Engineer: How does a binder cover a helical surface where greasy leucines and a tryptophan lie among charged side chains? That is the problem posed by the lysozyme inhibitor LprI-like N-terminal domain-containing protein from Kordia algicida.

The target sequence is MPTTLGGVKCEHAATASWKKLMDSTLLQLKANPKQLSVTLLEASQKKWLEFQKFDLAFRASFYHIQYQGGTMTMAATAAHEKRQFRERTLYLLELLELFQEE

The starting minibinder, 85 residues long, is MTKEEVKLIAAFIAIVENDEDVNSEEVLAKFGVPEEVYEKAMEAFVDYLIKNPEDKKEIAQVYRKILDIDIDEAAEAVRKIFGPN

In silico complex, binder last:
């Protein structure tokens, strides 16, 4: 199975793209403050980012054991980070959809 | 790029990212989409949504609910738009 440094770079690029969309969607949600608590939204996002860092660190340690420090450790960790930001972005998009259903 | 093209791109991205953490390469190879082409598609998908925030709802629904999209058509769109030549 070909696992390459190129695959890790691809996952990092995807993560960066999801982060851009996450930030854009967060700004869009905050632009409608009369129907959303911006304070709670910002607190939720801040705590999620803190959780994301610890969760990624745990997953990296888990993959290190699972793959015995092999090259798959980096690939799995990068893929998990991408999934974290993708899932958060999709969550924010779902909120945006519900808000726009008025 | 048109909203209909973005819908095809979104469907393809969702299929690739619906795999296990490390199997994206197999899905991309199955559809003849190099990783660098996929990177361009991903960037364009996100850039479109940032520039057209009113379309986020419709495109996100396609991403989550890709039941009626022709997968071969979606892959062809990605190859055609972002591939060589």
């Amino acid at each position: 199975m070909p696992t390459t440094l190129g695959g890790v770079k691809c996952e990092h690029a995807a993560t960066a793209s999801w982060k851009k969309l996450m930030d854009s969607t967060l700004l869009q949600l905050k632009a409608n403050p009369k129907q959303l608590s911006v304070t709670l939204l910002e607190a939720s996002q801040k705590k999620w980012l803190e959780f994301q860092k610890f969760d990624l660190a745990f997953r990296a340690s888990f993959y290190h054991i699972q793959y015995q420090g092999g090259t798959m450790t980096m690939a799995a960790t990068a893929a998990h980070e991408k999934r974290q930001f993708r899932e958060r972005t999709l969550y924010l998009l779902e909120l945006l959809e519900l808000f726009q259903e008025e | 790029m048109t909203k209909e093209e973005v819908k095809l791109i979104a469907a393809f991205i969702a299929i690739v990212e619906n795999d296990e953490d490390v199997n994206s390469e197999e899905v991309l190879a199955k559809f003849g989409v190099p990783e660098e082409v996929y990177e361009k598609a991903m960037e364009a998908f996100v850039d479109y949504l940032i520039k057209n925030p009113e379309d986020k709802k419709e495109i996100a629904q396609v991403y989550r609910k890709i039941l009626d999209i022709d997968i071969d058509e979606a892959a062809e769109a990605v190859r055609k738009i972002f591939g060589p030549n």

Analyst: It has to bury nonpolar surface while giving polar groups partners. Binder helix 3 lays Met42, Val46 and Leu49 around the target's Trp18 and Leu21, while helix 4 meets the target's Leu90, Leu93 and Glu97. All structures and binding effects here are modeled, with no experimental test.

Engineer: What do Met42Phe, Ile50Pro, Lys56Phe and Lys57Glu do?

Analyst: Computed binding goes down sharply, and the variant cannot be placed reliably. Proline may disrupt helix 3, and phenylalanine cannot reproduce Lys56's hydrogen bonds to the target's Ser24, Thr25 and Gln28, but neither cause is isolated.

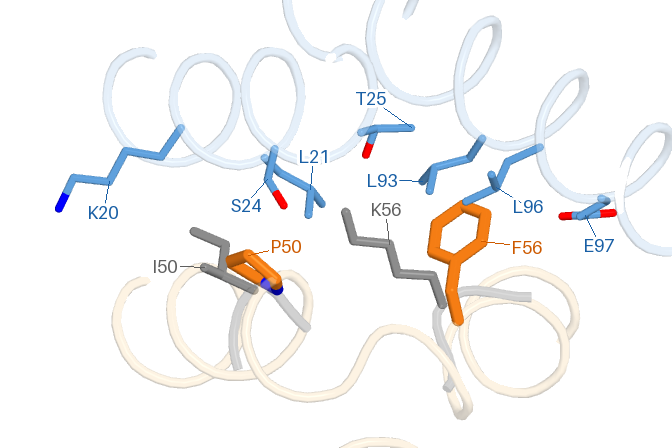
Lys56Phe and Ile50Pro are overlaid on the earlier pose near target Lys20, Ser24 and Thr25, with old side chains gray, new ones orange and target residues blue. Each close-up shows one of several predicted models, with close polar atoms joined by dashes; the text goes by what most predictions agree on, which may be fewer bonds.

Engineer: What about Val46Phe with Lys57Glu?

Analyst: That pair sends computed binding far down. Phe46 keeps valine's contacts and adds target Trp18, but binder Met42 loses that tryptophan, which suggests crowding. Glu57 gains a hydrogen bond to target Gln100.

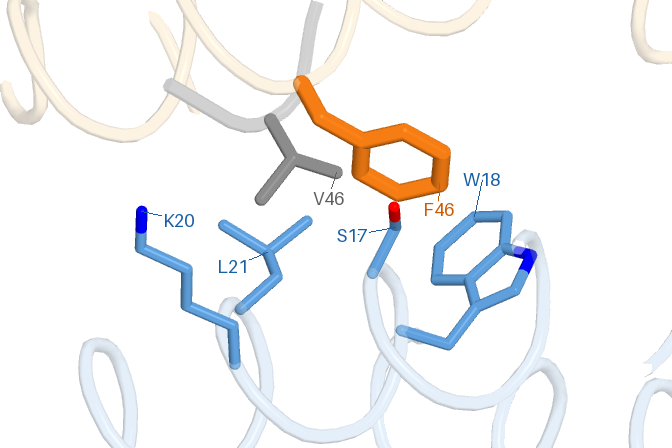
Val46Phe is shown beside target Ser17, Trp18 and Leu21.

Engineer: And Glu25Lys, Met42Phe, Lys57Glu and Arg64Leu?

Analyst: Again, computed binding goes down steeply. Leu64 trades a salt bridge with target Glu97 for packing, and Glu57 puts an acid beside that same glutamate, a plausible mismatch. Phe42 still touches target Trp18, while Lys25 has no lasting partner.

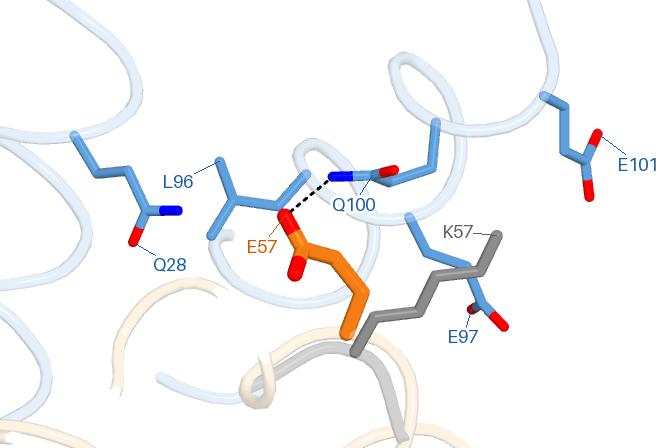
Lys57Glu appears with target Leu96, Glu97 and Gln100.

Engineer: How do Glu25Val and Phe45Tyr fare?

Analyst: Computed binding stays about level. Both positions previously only graze the target. Now Val25 rests against its Pro2 and Tyr45 against its Trp18, without evident benefit, so neither swap is kept.

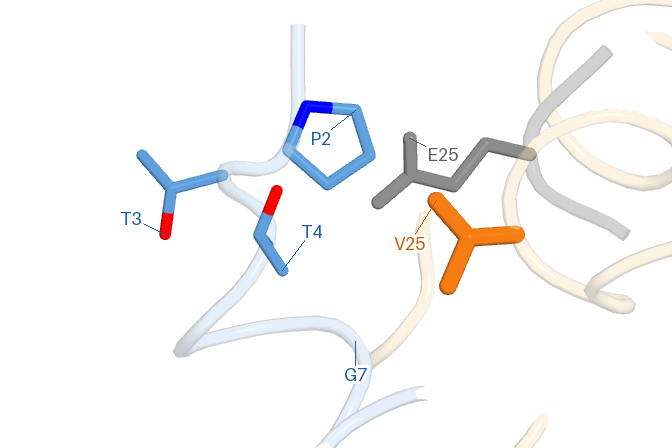
Glu25Val is drawn near target Pro2, Thr3 and Thr4.

Engineer: What happens with Glu35Trp and Glu39Tyr in helix 3?

Analyst: There is little change in computed binding. Trp35 reaches target Pro2 and Cys10, and Tyr39 hydrogen-bonds to target Glu11, while binder Met42 loses target Ser17. The starting design remains the running best.

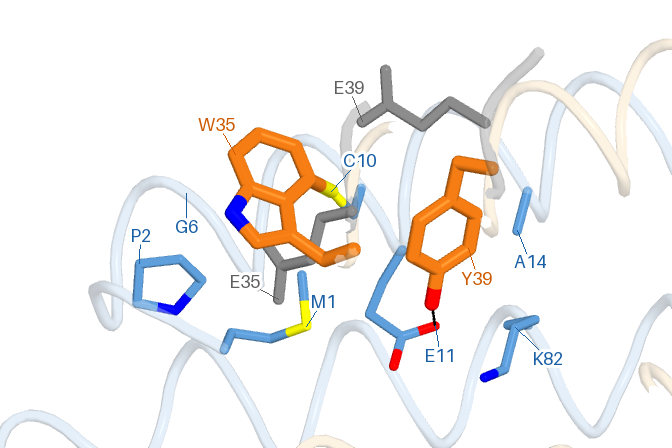
Glu39Tyr and Glu35Trp are shown with target Pro2, Cys10, Glu11 and Ala14.

Engineer: Suppose the swaps are Val22Tyr, Glu39Asp, Ile50Lys and Gln61Arg.

Analyst: Computed binding goes down. Loop residue Tyr22 leaves target Met72 and hydrogen-bonds to Glu11, but the shorter Asp39 largely loses target Cys10 and Ala13, and Lys50 hardly meets target Lys20. Arg61 stays peripheral. The lost packing may outweigh the new bond.

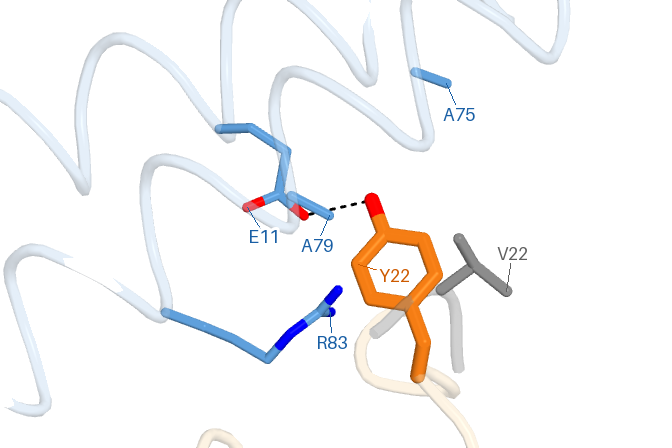
Val22Tyr appears near target Glu11 and Ala79, with the old binder overlaid on the new pose.

Engineer: What of Val22Ile, Val46Met, Lys56Phe and Arg64Leu?

Analyst: They take computed binding far down, leaving no dependable pose. Removing the side chains behind Lys56's hydrogen bonds and Arg64's salt bridge could contribute, as could lengthening Val46.

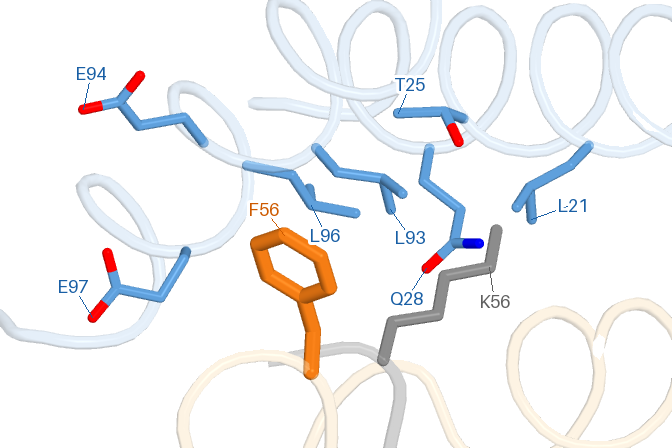
Lys56Phe is drawn among target Thr25, Gln28, Leu93 and Leu96.

Engineer: And Val46Leu with Leu49Ile?

Analyst: Computed binding goes down heavily, and the binder's placement becomes uncertain. Both original residues touch target Leu21. Since the swaps preserve hydrophobicity, side-chain shape probably matters here.

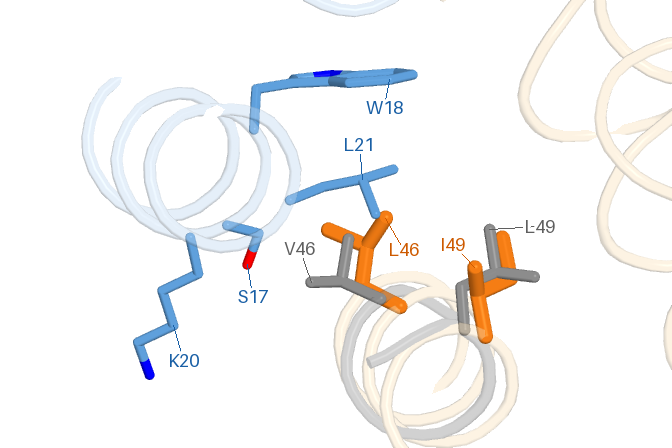
Val46Leu and Leu49Ile are shown by target Ser17, Trp18 and Leu21.

Engineer: What do Lys56Phe and Lys57Glu do as a pair?

Analyst: They bring computed binding down. Phe56 lies against target Leu90, Leu93 and Glu94, without lysine's hydrogen bonds. Glu57 sits near target Glu97 and Glu101, where repulsion is likely, and binder Arg64 loses its salt bridge.

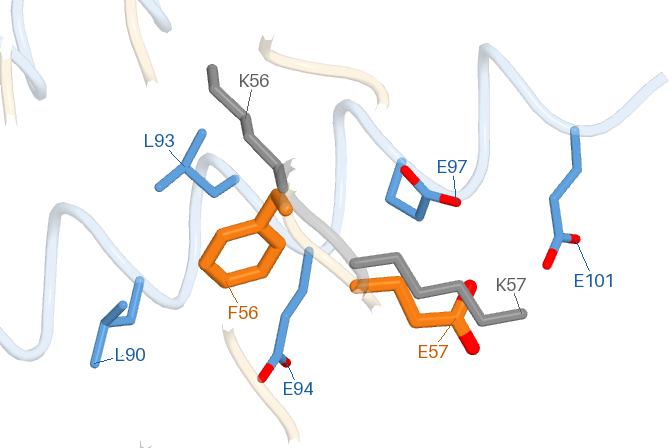
Lys56Phe and Lys57Glu appear with target Leu93, Glu97 and Glu101, with the old binder overlaid on the new pose.

Engineer: How about Val27Ala, Arg64Leu, Lys65Asp and Ile71Asp?

Analyst: Computed binding holds roughly steady. Of these positions, only 64 consistently touches the target, exchanging its Glu97 salt bridge for packing against Leu90. Binder Glu20 gains salt bridges to target Lys82 and Arg83, which may compensate.

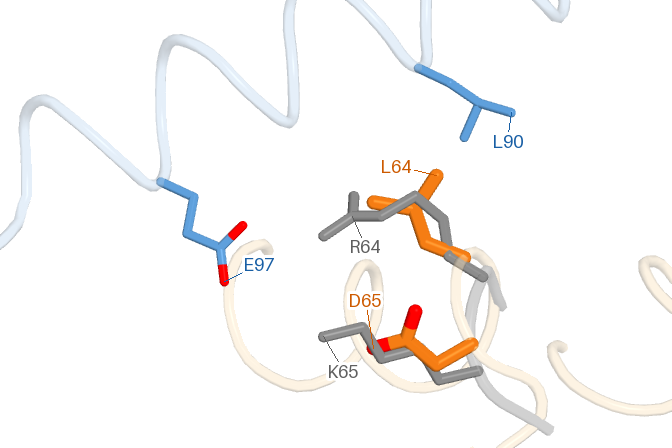
Arg64Leu and Lys65Asp are drawn with target Leu90 and Glu97.

Engineer: What follows from Met42Phe, Lys56Val, Tyr63Glu and Lys80Arg?

Analyst: Computed binding goes a long way down, and no trustworthy pose emerges. Valine cannot supply Lys56's hydrogen bonds, and Glu63 puts charge where tyrosine covers target Trp18 and Leu90. Either might hurt. Position 80 has no stable contact to lose.

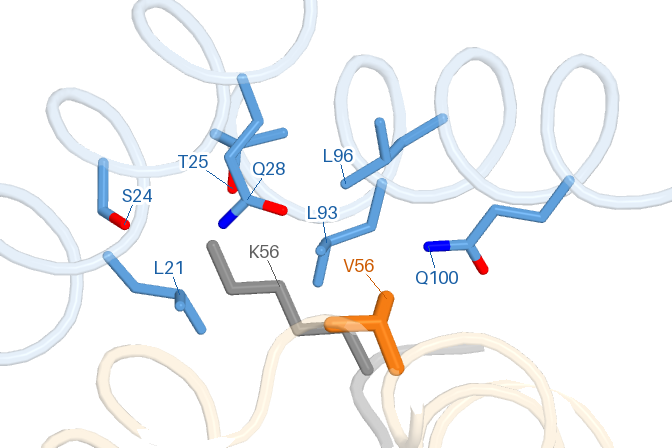
Lys56Val is shown near target Ser24, Thr25 and Gln28.

Engineer: And Val46Met with Tyr63Met?

Analyst: This variant's computed binding goes down sharply. Met46 adds contact with target Trp18, but Met63 loses that residue and only brushes Leu90. Binder Glu39 and Met42 also shed contacts, perhaps because the longer Met46 unsettles helix 3.

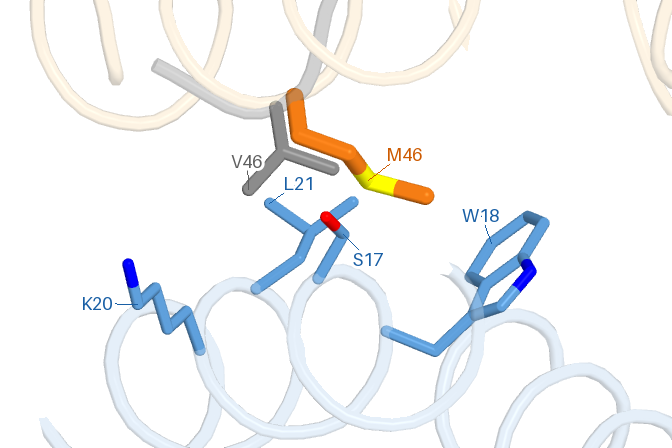
Val46Met appears beside target Ser17, Trp18 and Leu21.

Engineer: What about Leu49Val, Pro53Tyr, Gln61Lys and Tyr63Trp?

Analyst: Together they drive computed binding far down. Val49 retains target Leu21, Tyr53 hydrogen-bonds to target Gln100, Trp63 adds target Arg86, and Lys61 remains marginal. Binder Lys56 loses target Thr25 and Leu96, though the contacts do not clearly explain so large a fall.

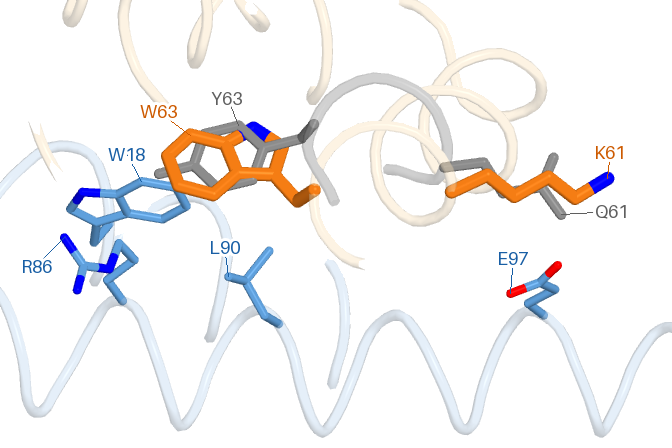
Tyr63Trp and Gln61Lys are drawn with target Trp18, Arg86, Leu90 and Glu97.

Engineer: How do Val22Trp, Ser24Thr, Glu39Tyr and Tyr63Ile fare?

Analyst: Computed binding goes up, making this the running best. The binder shifts, and Tyr39 covers target Cys10, Glu11 and Ala14, hydrogen-bonding to Glu11. A neutral donor plausibly suits that acid better than glutamate does. Ile63 keeps target Leu90 but releases Trp18, which binder Val46 now reaches. Trp22 has no settled contact, and Thr24 only skims the surface. Tyr39 also appears in an earlier, level variant, so the credit belongs to the combination.

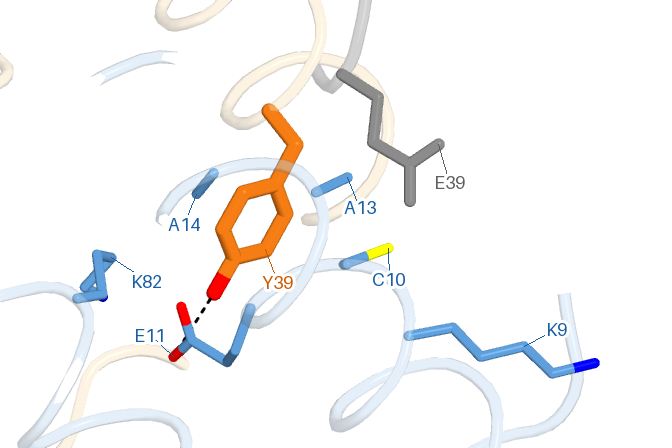
Glu39Tyr is shown with target Cys10, Glu11 and Ala14.

Engineer: On that background, what do Lys51Glu and Ala60Leu do?

Analyst: Computed binding goes up again, and both swaps join the running best. Where alanine touches only target Leu93, Leu60 also reaches Glu94 and Glu97, probably filling space along their carbon chains. Position 51 has no persistent contact before or after, so Leu60 is the likelier contributor. Elsewhere, binder Trp22 settles against target Ala75 and Ala79, while binder Ile63 loses target Leu90.

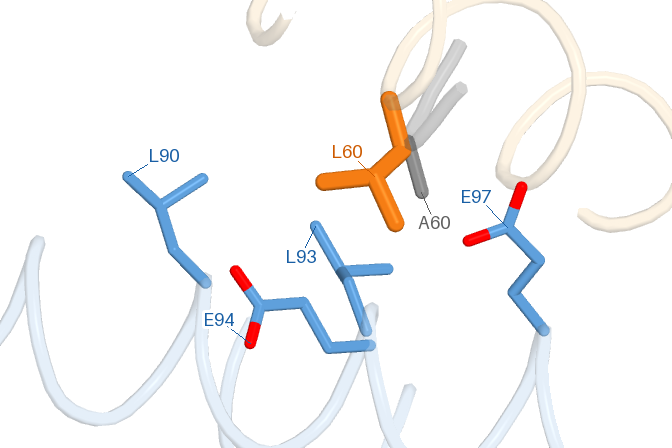
Ala60Leu appears beside target Leu93, Glu94 and Glu97.

Engineer: And Val46Tyr, Leu49Ala, Lys57Glu and Arg64Leu?

Analyst: Computed binding goes down steeply, with no reliable placement. The first two swaps may spoil the fit around target Leu21, while the others remove positive charge near target Glu97.

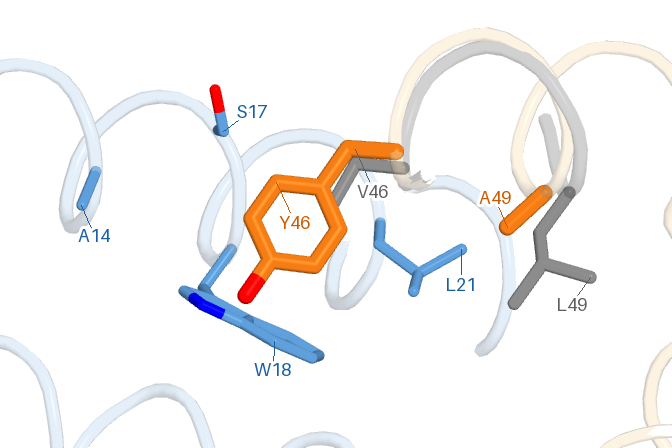
Val46Tyr and Leu49Ala are overlaid on the earlier pose near target Ser17, Trp18 and Leu21.

Engineer: Which design comes out best overall?

Analyst: The one carrying Val22Trp, Ser24Thr, Glu39Tyr, Lys51Glu, Ala60Leu and Tyr63Ile, whose interface is predicted with confidence.

Its sequence is MTKEEVKLIAAFIAIVENDEDWNTEEVLAKFGVPEEVYYKAMEAFVDYLIENPEDKKEILQVIRKILDIDIDEAAEAVRKIFGPN

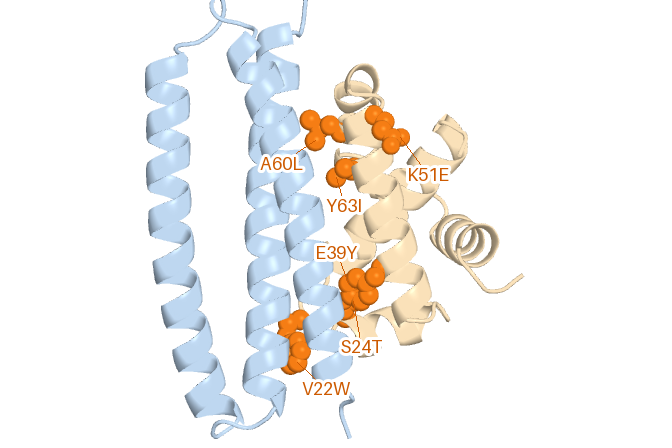
The whole final complex shows the target in pale blue and the binder in pale orange, with side chains changed from the start as orange spheres.

Engineer: So what does this target want from a binder?

Analyst: The predictions favor a closely fitted nonpolar center, with binder Met42, Phe45, Val46 and Leu49 over target Trp18 and Leu21. Around it, they favor Lys56 hydrogen-bonding to target Ser24, Thr25 and Gln28, Lys57 beside target Glu97, and an acid, Glu17, pairing with target Lys82 and Arg83. The favored combinations add Tyr39 against target Glu11, Leu60 against target Leu93, and Trp22 across target Tyr67, Met72 and nearby alanines. Binder positions 63 and 64 can tolerate some change.

The predictions argue against enlarging Val46, replacing Lys56, or introducing Phe42 or Glu57. Computed binding goes down in every variant with one of those swaps, although each always comes with other changes.